# Shaping a nanobody against a Zobellviridae head-closure protein

The starting design is a 112-residue nanobody with no well-defined resting place on its target, the head-closure protein of an unclassified Zobellviridae virus.

Target sequence: MARESITTGATGGNKRRAATHYGRRVNDTEHLAKLHLKHGEEVLEVTFRYDTFPALGEDELILRIPQYAQVQSARLQVTVPFVGGDALKVGTGDSEGGNLSEVSLVTETDAPVADIGAIGAIIDGTGTLVGGNAIPDERQVYVTQDGTFTAGEATLTVIYRRYVDRADQFNDDL

Starting nanobody: EVQLVESGGGLVQAGGSLRLSCVASGIPFGNYFHAWYRQPPGNERDWVATILRTRIRYADSVKGRFTVSRDNAKNTLYLQMNSLEPEDTATYYCWDQARSIWGQGTLVTVSS

Co-folded model of the target and the binder:
């Protein structure tokens, strides 16, 4: 009896389980199906909880915006109200913590607890990369909080357009 | 209230060693993403090293000289700095990603 509970608790919440469970996979061809969007738009989507934020360097929960991508939107949709904290933020950076931009997708004024404390809330991010220029570097997406949330679940959706491979543009005709 | 407090900075001769500490209060570190940054006088803050769970990464300029470790029982992040050079002179900061908090910094001065 007690040992069964301990074993179950010991495996709960690890990065692999959290990423698989709440980083909802688009079905088998969902990444590919969304990659067949008109005009070459691609969609990245992850569901996360207040205690399992996407982090830099996470192997199983890495959200990547490829090189030469232009972010067209970043959206949070709240599926479980957030409680206890002050705001969510969505940023980008290198997997080791270089080139950090904590609010490049969703700012603290986009996603205050007053807004994300409601089920079904939809937050459109106004971070510096949203609607900005395509960037030459690949970036990882990560989530931070102001304050400390004790409940909450949301789905982050990032839509971007990847332009032509810049390597081909620089090969022979420069 | 959650705070990060760095300590262990000071004046050291080139070639010397220092060990920096970053103590978290209010909440435990856990195995989340933490990092060391440094800000040389008159310059921007540069990344030094990160630890996520057990994975550790270093900036090229400090590889082989600096070592990061974390003691969750003491709620402390460490930066062991060996073979210090004048270019390592900076205020050193620790960072907690999940809570987006920085420490106040500890000054390291490396003399020729």

All structures here are computed, and each change in binding is a prediction rather than a measurement. Residues are numbered sequentially along each chain, not by an antibody scheme. Replacements are always in the binder, and each mutant is compared with the parent sequence, the best design so far.

## The three CDR loops

Binder L52 in CDR2 and S100 in CDR3 have no established target partners. Does L52F/S100M affect binding?

Prediction: It seems to, and binding weakens. Both side chains grow larger and more hydrophobic, but the nanobody's placement remains uncertain.

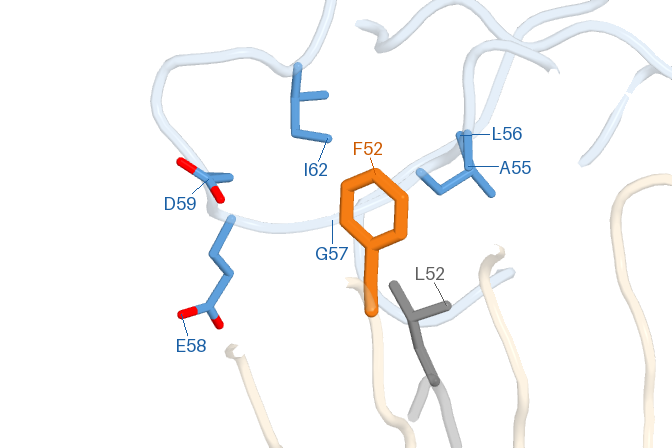
L52F near target A55 to D59, with the old side chain gray, the new one orange and target residues blue. The close-ups each come from a single predicted structure, whose polar contacts are dashed; the discussion ignores those that don't recur across predictions.

Binder T54 and R57, both in CDR2, also lack known contacts. Is T54D/R57Y likely to strengthen binding?

Prediction: No, it probably weakens it. The loop becomes more negative, and no reliable pose emerges to explain the loss.

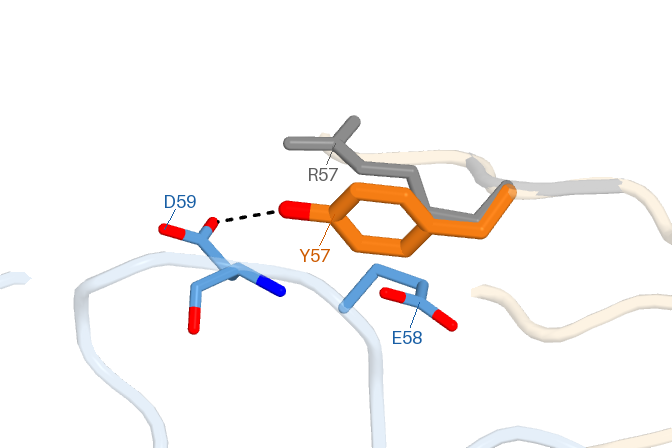
R57Y near target E58 and D59, with the parent overlaid on the mutant's pose.

Neither binder F33 in CDR1 nor S100 can be placed against the target. Does F33Q/S100R weaken the interaction?

Prediction: Yes, it is expected to. An aromatic ring gives way to an amide and CDR3 gains a positive charge, without settling the nanobody.

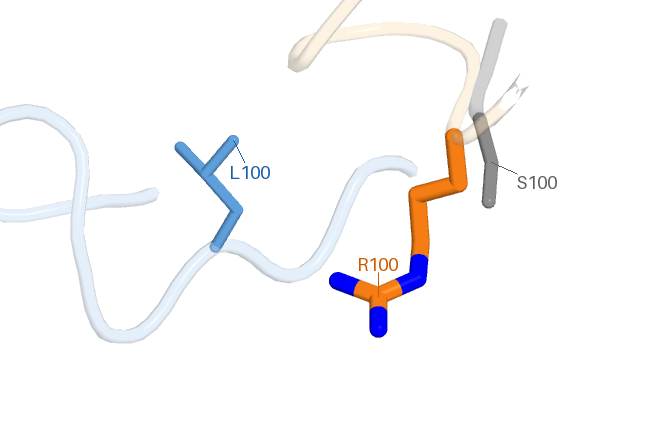
S100R near target L100, with the parent overlaid on the mutant's pose.

Binder W95 lies at the base of CDR3 and, like S100, has no assigned partner. Does W95L/S100H change binding?

Prediction: Apparently so, for the worse. Leucine offers less packing surface than tryptophan, but with no trustworthy pose the cause stays open.

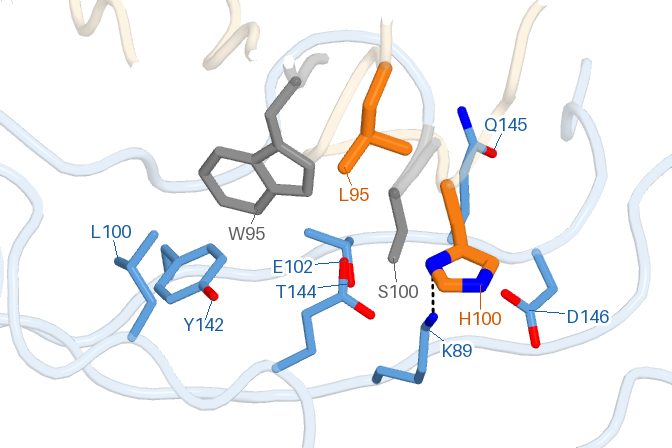
W95L/S100H among target residues including L100, E102 and Y142.

What binder R57 and CDR3 residue Q97 touch is unresolved. Is R57L/Q97Y likely to tighten binding?

Prediction: No, binding probably loosens. Trading two flexible polar side chains for more hydrophobic ones yields no dependable interface.

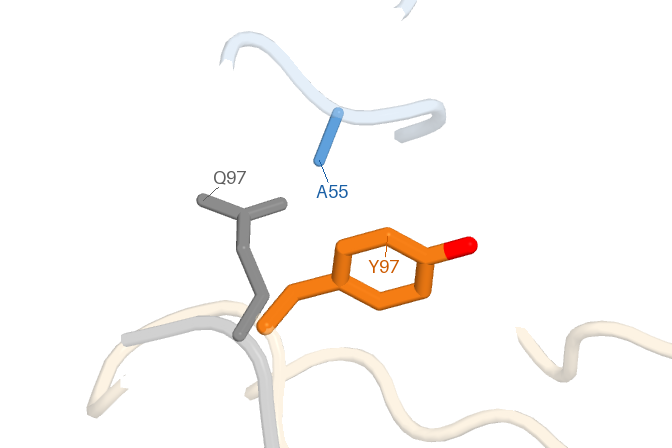
Q97Y near target A55, with the parent overlaid on the mutant's pose.

Binder R55 in CDR2 and A98 in CDR3 have no defined contacts. Does R55N/A98E weaken the interaction?

Prediction: Yes, the modelled interaction weakens. The binder loses a positive charge and gains a negative one, and its position is still unclear.

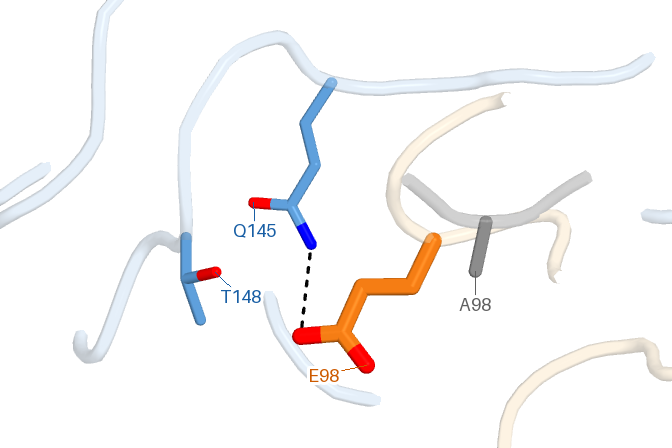
A98E near target Q145 and T148.

With binder R55 and S100 unplaced, does R55P/S100Y affect binding?

Prediction: It appears to reduce it. Proline restricts the backbone and tyrosine adds bulk, but there are no credible contacts to say whether either matters.

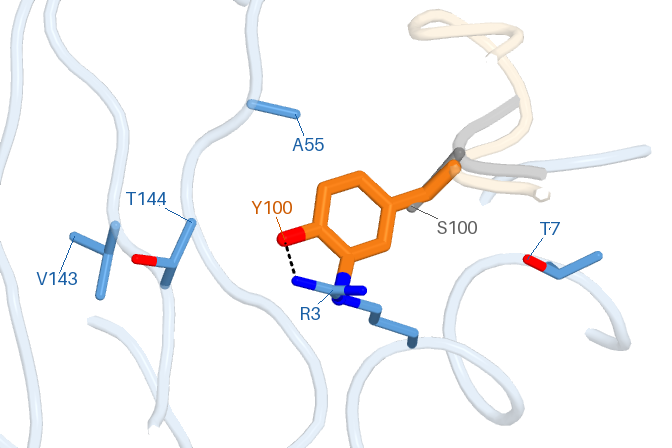
S100Y near target A55, V143 and T144, with the parent overlaid on the mutant's pose.

Binder T50, at the start of CDR2, has no identified partner, and nor does S100. Is T50N/S100R likely to improve binding?

Prediction: No, weaker binding is more likely, again without a settled pose. All five mutants that enlarge S100 have lost ground, though each carries a second replacement.

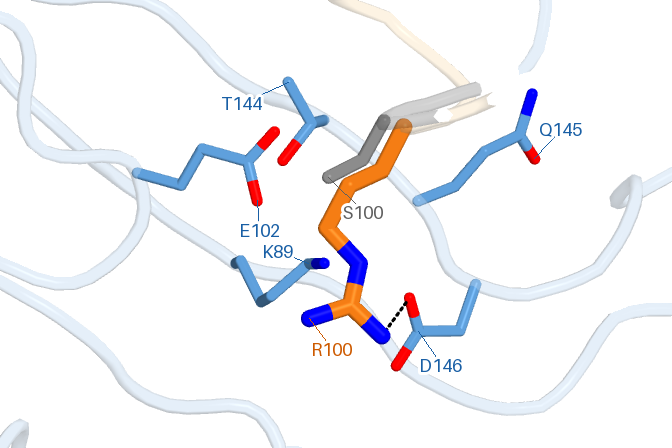
S100R near target K89, E102 and D146.

Binder T50 and A98 remain without known contacts. Does T50I/A98T weaken the interaction?

Prediction: Yes, it probably does. Position 50 loses its hydroxyl and position 98 gains a branch, while the docking stays ambiguous. The starting design is still the parent sequence.

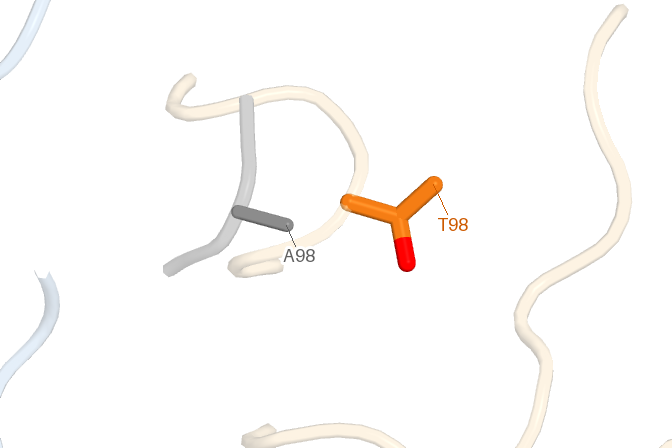
A98T with the parent overlaid on the mutant's pose, and no target residue close enough to draw.

## CDR1, CDR2 and the target loop from Y50 to E60

Binder Y32 and F33 are neighboring CDR1 aromatics with no established contacts. Does Y32Q/F33I affect binding?

Prediction: It seems to, and binding improves. A pose emerges in which binder Q32 brushes target D51 and binder I33 rests against target A55. Removing two rings may let CDR1 approach this loop, though neither replacement can be credited alone. This mutant becomes the parent sequence.

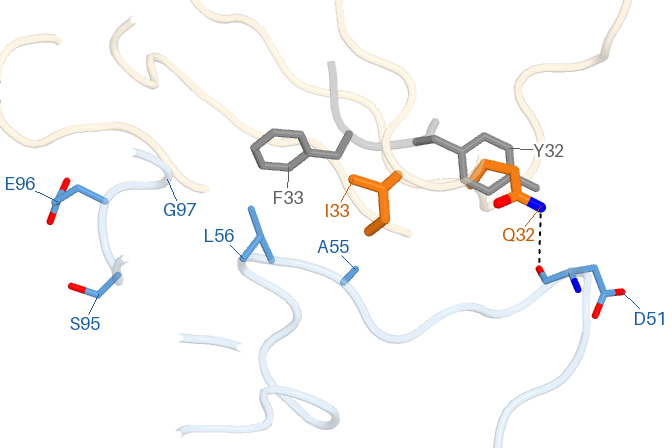
Y32Q/F33I near target D51, A55 and L56.

Binder I33 packs against target A55, while binder T54 makes no consistent contact. Is I33G/T54D likely to strengthen binding?

Prediction: Yes, likely by a large margin. Binder G33 only grazes target A55, and binder D54 has no lasting partner. The new contacts lie elsewhere: binder Q32 hydrogen-bonds to the backbone of target Y50 and packs against target D51, and binder I27 meets target T148.

Glycine may give CDR1 the room or flexibility to seat its other residues, although a contribution from D54 cannot be excluded. Both replacements pass into the parent sequence.

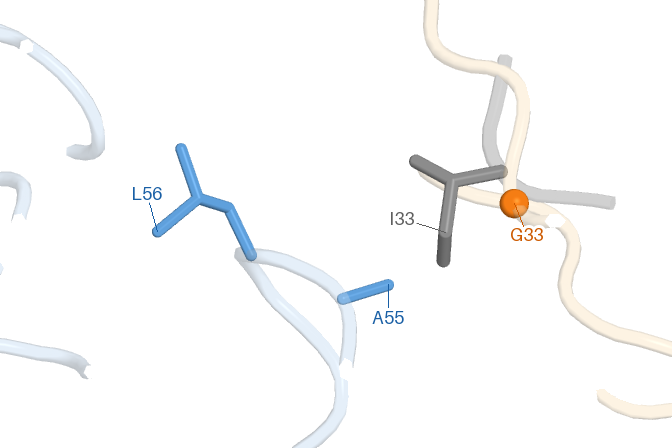
I33G beside target A55 and L56.

Binder G33 lightly touches target A55. Binder R55 forms salt bridges with target E58 and E60 and lies against the latter. Does G33D/R55A weaken the interaction?

Prediction: Yes, the computed interaction weakens sharply, and the defined pose is lost. Aspartate may crowd position 33 or place a charge where little water can reach it. Alanine also cannot form the salt bridges, so the two effects are not separable. The parent sequence stays.

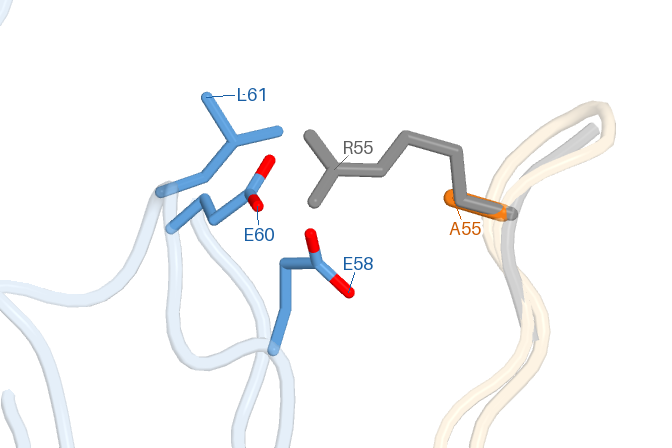
R55A near target E58, E60 and L61, with the mutant overlaid on the parent's pose.

## CDR2 and CDR3 against the target's loops and strand

Binder T50 hydrogen-bonds to the backbone of target L56. Binder A98 packs against target F53 and shares a backbone-to-backbone hydrogen bond with target Q145. Does T50M/A98L alter binding?

Prediction: It seems to, and binding weakens. Binder M50 packs against target L56 but loses the hydrogen bond. Binder L98 keeps alanine's contacts and adds packing with target Q145. Binder Y37, L52 and R53 also gain contacts with target L100, G57 and E58, respectively, the last a salt bridge.

However, the recently gained contacts of binder I27 and Q32 disappear. The bulkier pair may shift the nanobody, trading its CDR1 hold for less useful contacts. Neither replacement is kept.

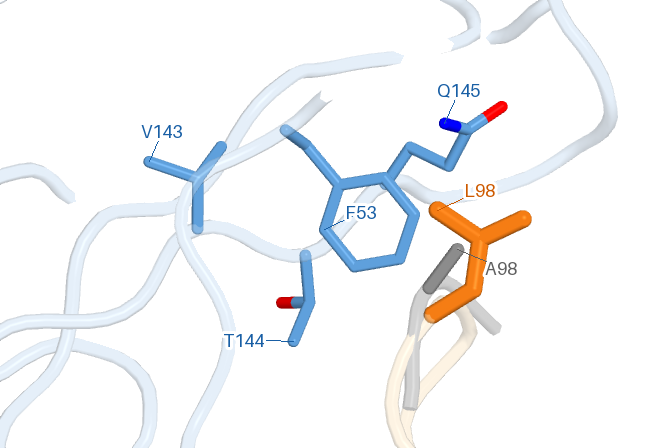
A98L near target F53 and V143 to Q145.

Binder R55 still pairs with target E58 and E60, and binder A98 with target F53 and Q145. Is R55Y/A98F likely to strengthen binding?

Prediction: No, it probably weakens it greatly, leaving no reliable pose. The salt bridges are gone, and a ring at position 98 may be too large to let the backbone reach target Q145. Either could contribute, and the parent sequence is unchanged.

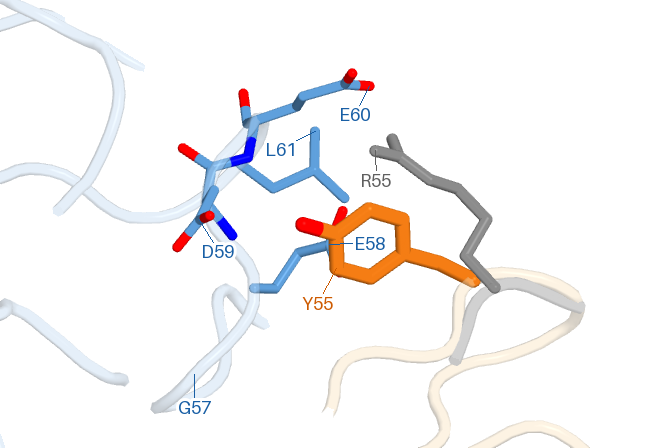
R55Y near target G57 to L61, with the mutant overlaid on the parent's pose.

Alongside binder R55 and its two salt bridges, binder R57 packs against target G57 and E58 and forms its own salt bridge to E58. Does R55F/R57Y weaken the interaction?

Prediction: No, the modelled interaction tightens, and both replacements are kept. Binder F55 has no persistent contact, while binder Y57 lies against target G57, E58 and D59. A flat ring may suit this stretch, where glycine leaves the backbone exposed, but the pair is not separated.

The R55 salt bridges are dispensable here, which turns suspicion toward G33D and A98F in the two earlier losses of pose. Context matters too: T54D and R57Y fared poorly together in the starting design, yet both are now present.

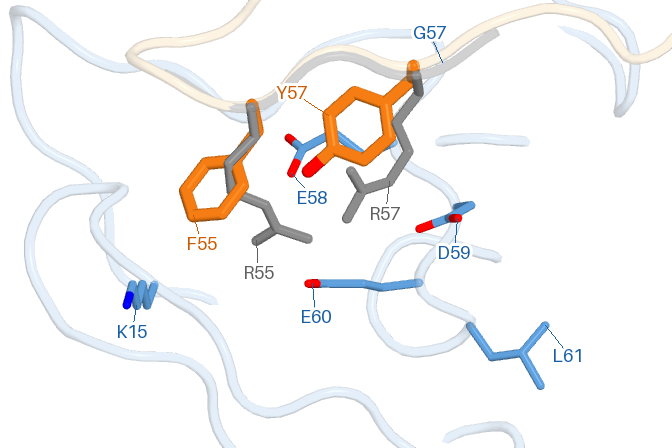
R55F/R57Y beside target G57 to L61.

## What this target wants

The best design overall is Y32Q/F33G/T54D/R55F/R57Y relative to the start. It has a confidently modelled interface and is predicted to bind far better.

Final nanobody: EVQLVESGGGLVQAGGSLRLSCVASGIPFGNQGHAWYRQPPGNERDWVATILRDFIYYADSVKGRFTVSRDNAKNTLYLQMNSLEPEDTATYYCWDQARSIWGQGTLVTVSS

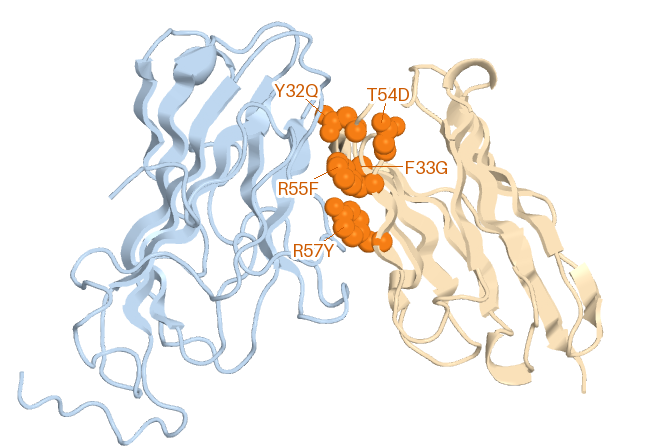
The final complex, with the target pale blue, the binder pale orange and side chains that differ from the start as orange spheres.

The predictions favor polar side chains that reach the target's backbone. Binder Q32 hydrogen-bonds to target Y50 and F53, binder T50 to target L56, and binder Q97 to target P54, L56 and V143. Binder R99 and S100 add hydrogen bonds to target T148 and E102.

They also favor aromatic and hydrophobic packing. Binder Y57 covers target G57 to D59, binder L52 meets target T52, A55 and E58, and binder W95 contacts target L56, L100 and Y142. The framework helps, with binder Y37 and W47 against target G97 and binder W102 against target L100.

Small residues appear to suit binder positions 33 and 98: glycine near target A55, and alanine pairing its backbone with target Q145. The predictions argue against bulk or negative charge at either position and against giving up the hydroxyl of binder T50, and they show no need to match the target's acidic loop with arginines at binder positions 55 and 57. Because every mutant changes two residues, these preferences remain inferences.